Biochemist: The target is a prophage protein from Providencia, with this sequence: MKKHEKTTQLRLLDEAKEINEEIQSLMFPILTAVENEAESDTYFMLRAVSRLLKNQFIEFERIEGVMK

The starting nanobody, numbered sequentially along its chain, is: EVQLVESGGGVVQPGRSLRLSCAASGFTLSDHIMHWVRQAPGKGLEWIGNIFRRGITIYNPSLKSLVTISRDDSTNTLYLQMNSLRAEDTAIYYCARLDPRSFTALYWGKGTLVTVSS

Modelled complex:
Amino acid sequence: MKKHEKTTQLRLLDEAKEINEEIQSLMFPILTAVENEAESDTYFMLRAVSRLLKNQFIEFERIEGVMK
Amino acid sequence: EVQLVESGGGVVQPGRSLRLSCAASGFTLSDHIMHWVRQAPGKGLEWIGNIFRRGITIYNPSLKSLVTISRDDSTNTLYLQMNSLRAEDTAIYYCARLDPRSFTALYWGKGTLVTVSS
């Protein structure tokens, strides 16, 4: 892979990781609010979304490791 | 090792202002999204707000007019400015970092107690 293409791809991946981190940071106040007030089904579905976001972050890091 | 140390708590009169500090070590604050949360006696955790890596802040709507989060990158310190304090603001205040790699959610400090009493 050409050096410029690899550097551009790594930057784009870092931007995607940043968006993932931003979404994860919003899940914390959401989960805190619904844990005290919402129905258990809603809470468990939101926890599932949170787990998927963490799994996605791990996959981004795996991709980053292959590119480096 | 990641450490977060909150300070600046104490006893204050209603209507006064207070600035809390959170000294971070083991990581760079501006590389992470940081949160302030609090826990009043006998209550659950209440989210105050966060500051994103680029410095944009989001606040709990019920507290938005009373609080400001800021960060000093030169001292690696996070701040919470609180104004017009009320007795209901009595709580232990924590700063926290989300760990996106872990299913165990946050790194926490030990907290700093703020007591608002006349």

Structural biologist: The structures and binding changes here all come from computed predictions, not measurements.

Biochemist: With that nanobody as our template, what does L98V+S102R do?

Structural biologist: It gives a predicted loss. Binder L98 rests against target Q24 and S25, while binder S102 only grazes target K54. The variant cannot be placed reliably, so its contacts cannot say which substitution matters.

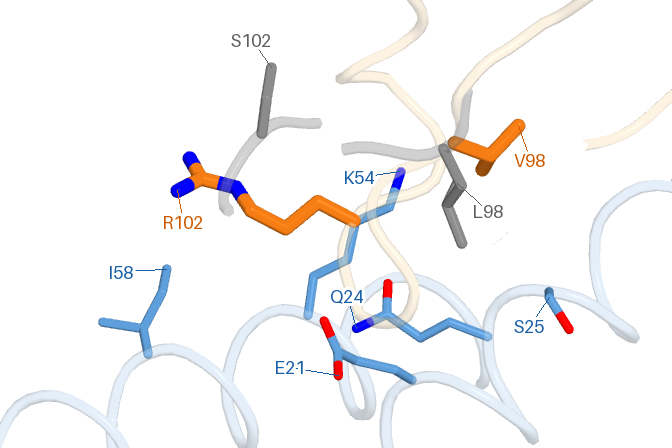
L98V+S102R laid onto the template's pose near target Q24, S25 and K54, with old side chains gray, new ones orange and target residues blue. In every panel, a dashed line is a polar contact in that particular model; the discussion ignores those that don't recur across predictions.

Biochemist: What about R54N+R101N?

Structural biologist: That variant is less likely to bind, by the model. Binder R54 and R101 form salt bridges with target E18 and E61, respectively. No dependable pose emerges with the asparagines; removing both positive charges at once may cost too much attraction.

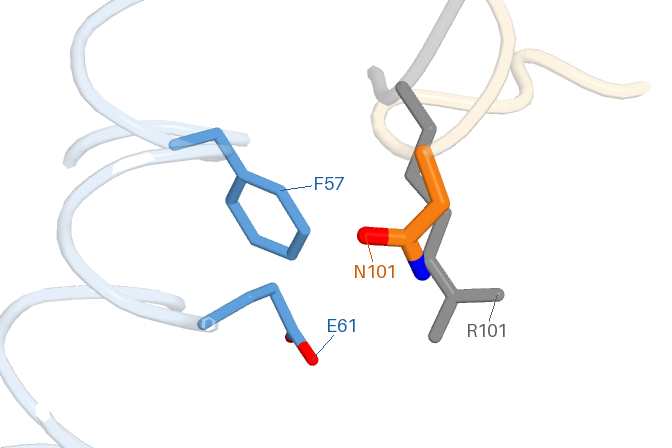
R101N beside target F57 and E61.

Biochemist: How does R53G+F103W fare?

Structural biologist: It underperforms in silico. Binder R53 lies against target E18 and pairs with E21, while binder F103 skims target K54 and N55. Glycine removes a charged side chain and tryptophan adds bulk, but the new pose is uncertain and either could contribute.

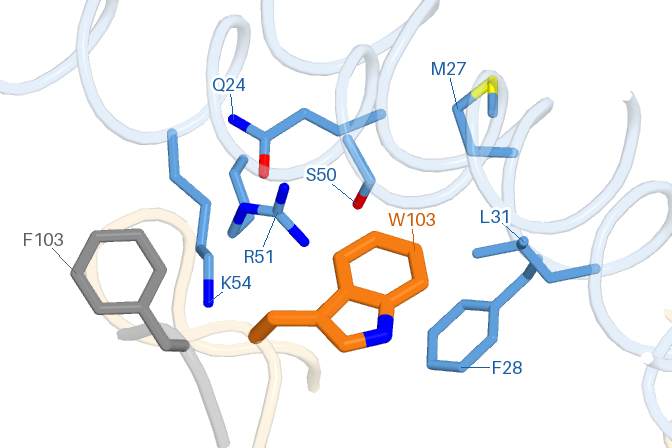
F103W near target Q24, F28, S50 and K54.

Biochemist: And I33R+P100Q?

Structural biologist: The pair is computed to be unfavorable. Binder I33, in CDR1, meets target E21, E22 and S25, and P100, in CDR3, meets target E21 and F57. Longer polar side chains may fit poorly there, though no reliable structure confirms it.

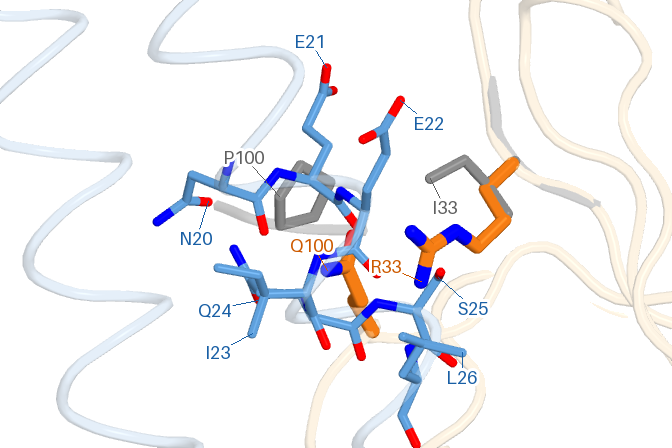
I33R+P100Q laid onto the template's pose near target E21, E22, Q24 and S25.

Biochemist: What happens with I33Q+H35E?

Structural biologist: A predicted loss, so the starting nanobody remains the template. Binder I33 and H35 both touch target S25, and their replacements cannot be located with confidence. Losing a nonpolar side chain, or adding negative charge near an acidic helix, could be responsible.

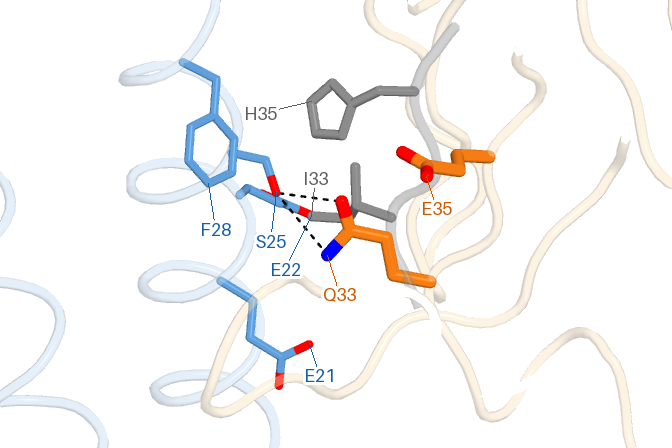
I33Q+H35E with target E21, E22, S25 and F28.

Biochemist: What does A105L do?

Structural biologist: It brings a large predicted gain and becomes the template. In CDR3, A105 only brushes target K54, whereas leucine reaches target F28, probably giving that aromatic ring better hydrophobic cover.

The interface also shifts. Binder H35 gains a hydrogen bond to target S25, and binder R53 and R54 gain salt bridges to target D14 and E22, respectively. Meanwhile, binder V37 leaves target F28, and binder L98 leaves target Q24 and S25.

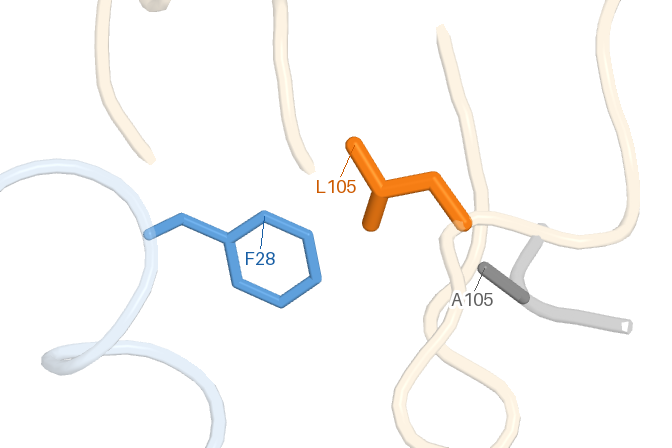
A105L beside target F28, with the old binder laid onto the new pose.

Biochemist: On that template, how does H35S+R53Y compare?

Structural biologist: It is far less likely to bind, by the model. Binder H35 hydrogen-bonds to target S25 and touches F28, while binder R53 pairs with target D14 and E18. Serine has less reach and tyrosine lacks the charge, but without a trustworthy pose these are only possible causes.

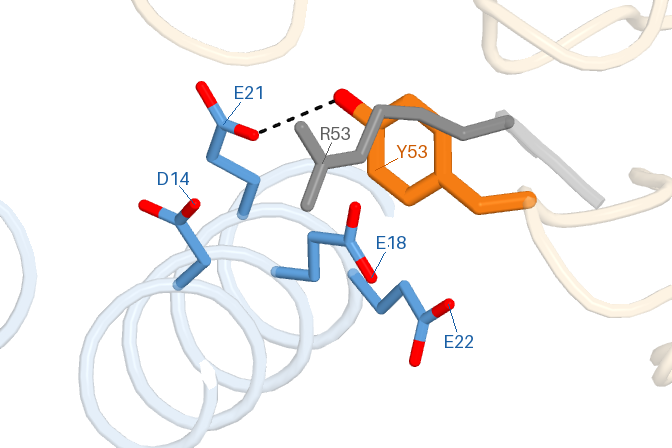
R53Y near target D14, E18, E21 and E22.

Biochemist: And R54H?

Structural biologist: The prediction is essentially unchanged, and the template keeps arginine. Its salt bridges from CDR2 to target E18 and E22 give way to a faint histidine contact with E22, suggesting that those bridges are dispensable here.

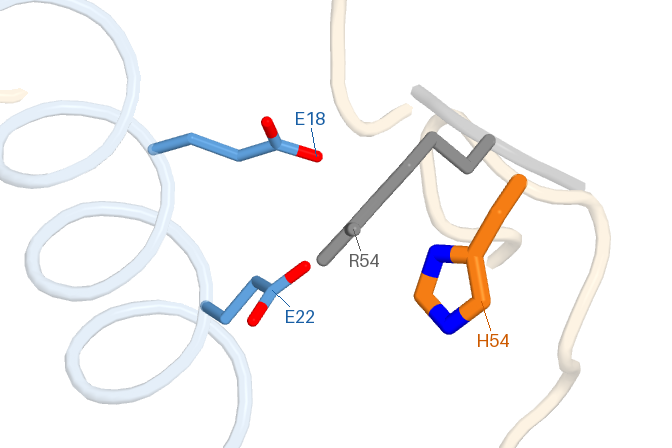
R54H beside target E18 and E22.

Biochemist: What comes of P100W?

Structural biologist: A large predicted loss. Binder P100 nestles against target E21 and F57, and its backbone hydrogen-bonds to target Q24. Tryptophan yields no convincing pose, perhaps because it is too bulky or lacks proline's constraint on the loop.

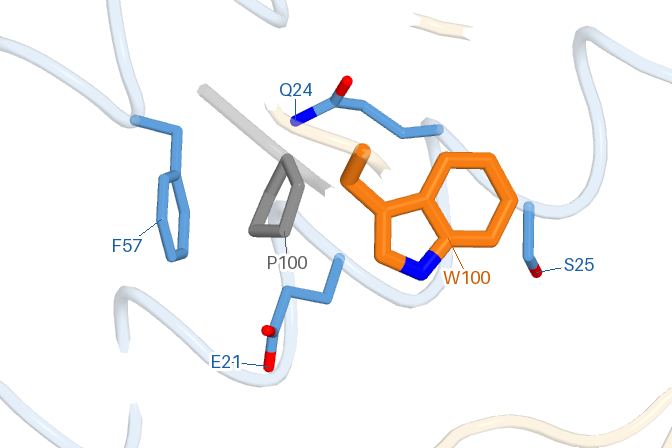
P100W among target E21, Q24, S25 and F57.

Biochemist: How about F103L?

Structural biologist: It underperforms badly in silico. In this template, binder F103 lies among target Q24, M27, F28, L31, S50 and K54, and leucine retains only K54. Binder H35 also loses its hydrogen bond to target S25, and binder R54 its bridge to target E22. Leucine seemingly gives up the ring's fit without offering polar bonds in exchange.

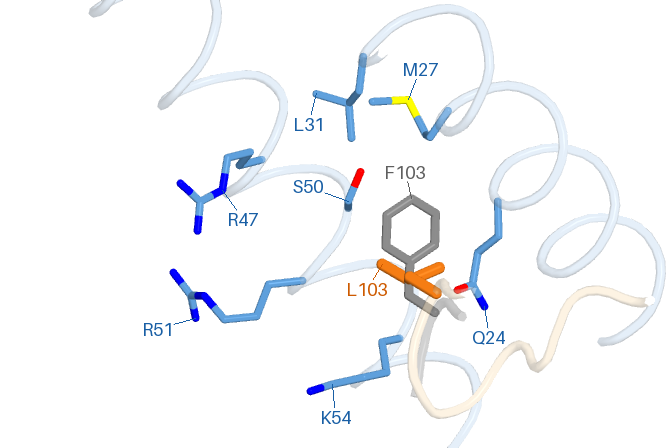
F103L near target Q24, M27, L31, S50 and K54.

Biochemist: What is the result for R101Y?

Structural biologist: It is computed to be strongly unfavorable. Binder R101 lies along target F57 and forms a salt bridge with E61. The variant's placement is unresolved, but a rigid, neutral ring may suit this spot less than a flexible polar side chain.

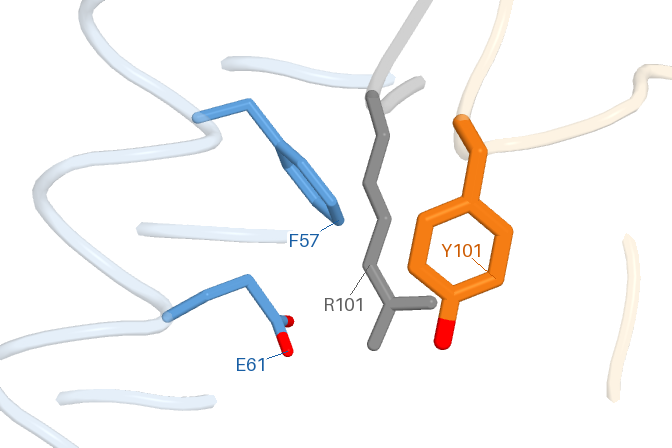
R101Y beside target F57 and E61.

Biochemist: And S102Y+F103Q?

Structural biologist: That gives a predicted loss. Binder S102 grazes target K54, and tyrosine finds no consistent partner. Binder Q103 hydrogen-bonds to target S50, including its backbone, and touches K54, but gives up the ring's other contacts. Target S25 also switches its hydrogen bond from binder H35 to N50. The new bonds may not repay the lost packing, though neither substitution is isolated.

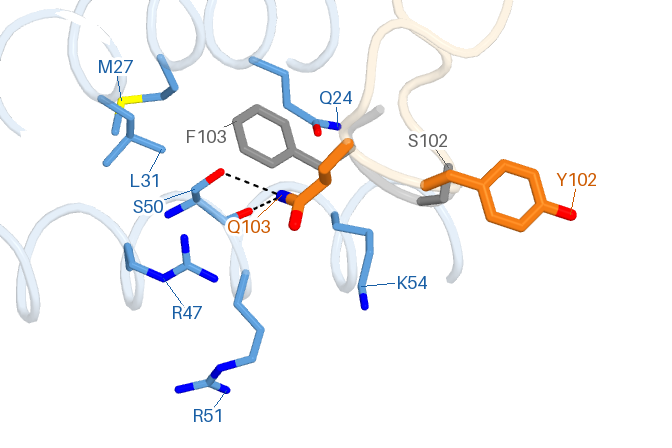
S102Y+F103Q near target Q24, S50 and K54.

Biochemist: What does R53K+F103S do?

Structural biologist: It outperforms the template in silico, and both substitutions carry forward alongside A105L. Binder K53 still rests against target E18, but pairs with E21 instead of D14 and E18. Binder S103 trades the ring's broad contact for hydrogen bonds to target Q24 and S50.

Elsewhere, binder N50 replaces H35 in bonding to target S25, and binder L98 moves from target F28 back to Q24 and S25. A small hydroxyl side chain may let CDR3 settle against these polar residues, but the credit belongs to the pair.

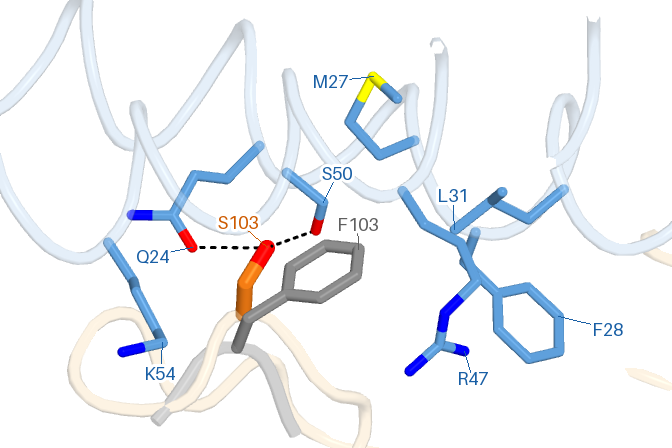
F103S among target Q24, F28, S50 and K54.

Biochemist: From there, how does L98F fare?

Structural biologist: It is computed to be about neutral, so leucine stays. Phenylalanine keeps contact with target Q24 and S25 but not E21, while binder W47 and F52 pick up target L26. Those changes may offset one another.

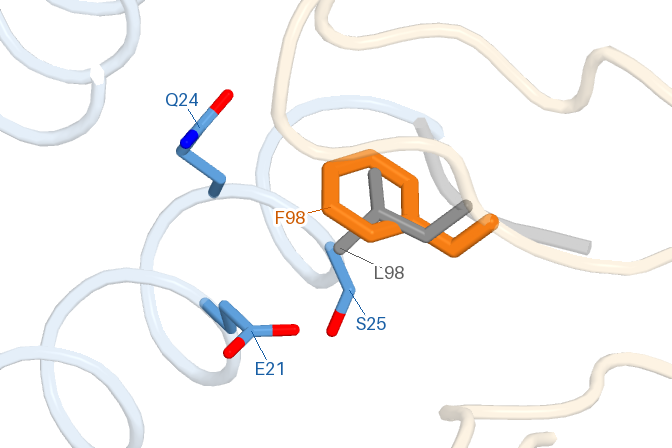
L98F beside target E21, Q24 and S25.

Biochemist: What about P100I?

Structural biologist: By the model, it is much less likely to bind. Isoleucine still touches target E21, Q24 and F57, but the backbone hydrogen bond to Q24 disappears. Binder L98 also loses target E21 and Q24, and binder R101 loses target F57. Proline may therefore hold its neighbors in position.

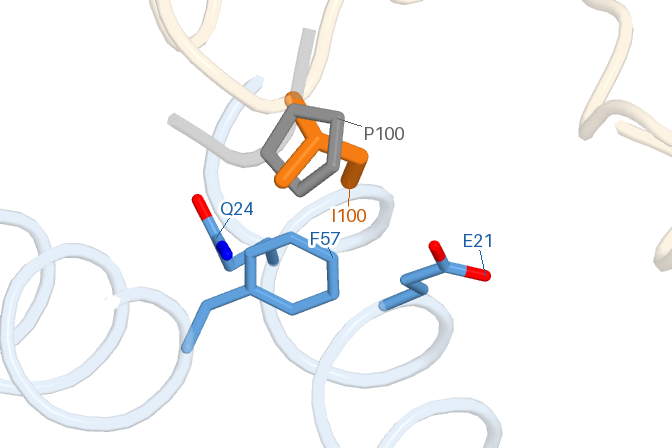
P100I with target E21, Q24 and F57.

Biochemist: And I58M?

Structural biologist: It shows a predicted loss. Either side chain at this CDR2 position touches target L26, so the local contact does not explain it. Farther away, binder S103 loses its hydrogen bond to target S50, and binder H35 takes over from N50 at target S25, hinting at an indirect effect.

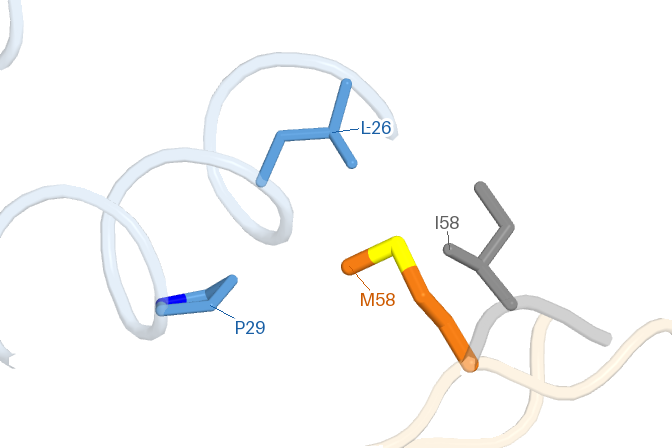
I58M beside target L26 and P29.

Biochemist: How does S103I+L105A compare?

Structural biologist: It underperforms by a wide margin in silico. Binder I103 touches target K54 but cannot make serine's hydrogen bonds to Q24 and S50, and binder A105 no longer reaches target F28. The earlier A105L result suggests that losing leucine matters, although both substitutions may contribute.

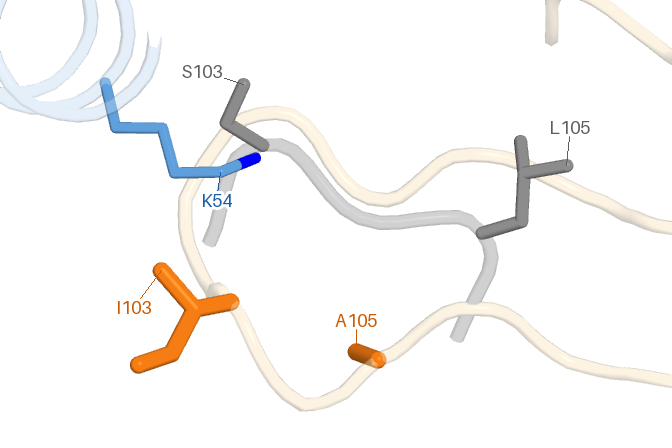
S103I+L105A near target K54, with the old binder laid onto the new pose.

Biochemist: What happens with K53R+R101N?

Structural biologist: There is little predicted change, and the template stands. Binder R53 keeps lysine's contacts with target E18 and E21, adding a salt bridge to D14 and a hydrogen bond to its backbone. Binder N101 still touches target F57 and swaps the salt bridge with E61 for a hydrogen bond. A neutral polar partner may suffice there, unless R53 masks its cost.

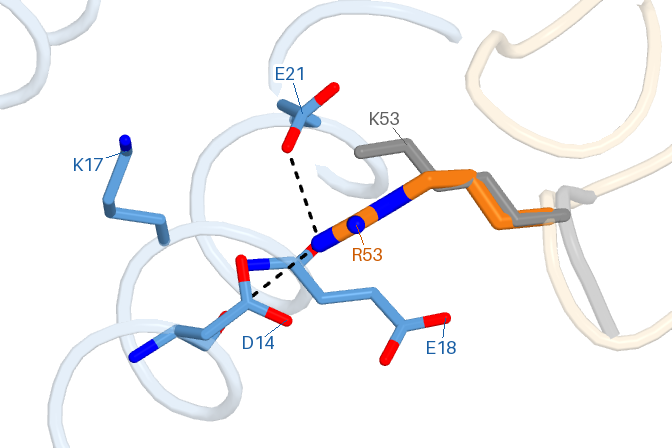
K53R near target D14, K17, E18 and E21.

Biochemist: What does P100E do?

Structural biologist: It is computed to be highly unfavorable. Glutamate preserves proline's contacts with target E21 and F57 and the backbone hydrogen bond to Q24, but puts a negative charge close to E21. Repulsion is a likely cause, possibly compounded by a looser loop.

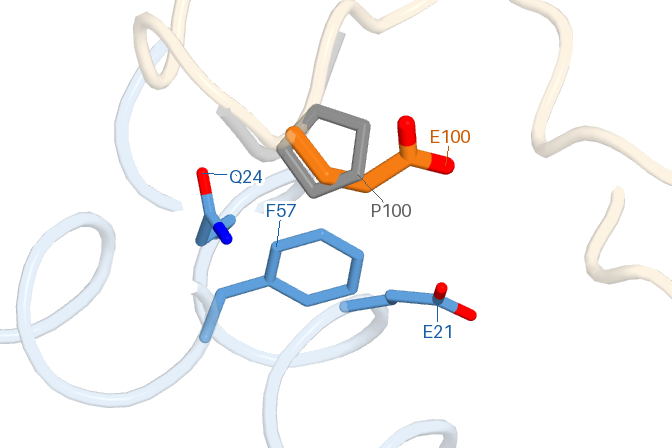
P100E beside target E21, Q24 and F57.

Biochemist: Which variant ranks best overall?

Structural biologist: R53K+F103S+A105L, with a large predicted gain over the start and moderate confidence in its modelled interface. Its sequence is: EVQLVESGGGVVQPGRSLRLSCAASGFTLSDHIMHWVRQAPGKGLEWIGNIFKRGITIYNPSLKSLVTISRDDSTNTLYLQMNSLRAEDTAIYYCARLDPRSSTLLYWGKGTLVTVSS

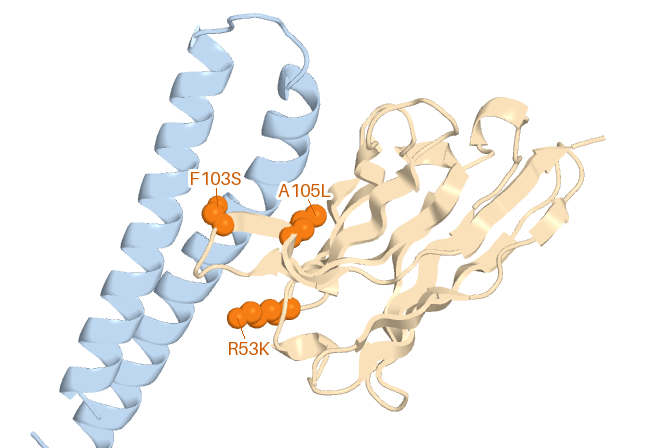
The whole final complex, with the target pale blue, the binder pale orange and the side chains of R53K+F103S+A105L as orange spheres.

Biochemist: So what does this target want from a binder?

Structural biologist: The predictions favor hydrophobic cover for target F28, supplied by binder L105 with framework V37, W47 and W108. In CDR3 they also favor proline at 100, where every replacement tried does worse, and a side chain at 101 that can both touch target F57 and bond to E61. Serine at 103, hydrogen-bonded to target Q24 and S50, is favored in combination with binder K53, while 98 accepts leucine or phenylalanine.

Facing the target's acidic stretch around E18 and E21, lysine or arginine appears suitable at binder position 53, whereas 54 tolerates histidine. The best design also retains binder I33, H35, N50 and I58 near target S25 and L26.

The predictions argue against negative charge at binder position 100, tyrosine at 101, leucine at 103, methionine at 58 and shrinking 105 back to alanine.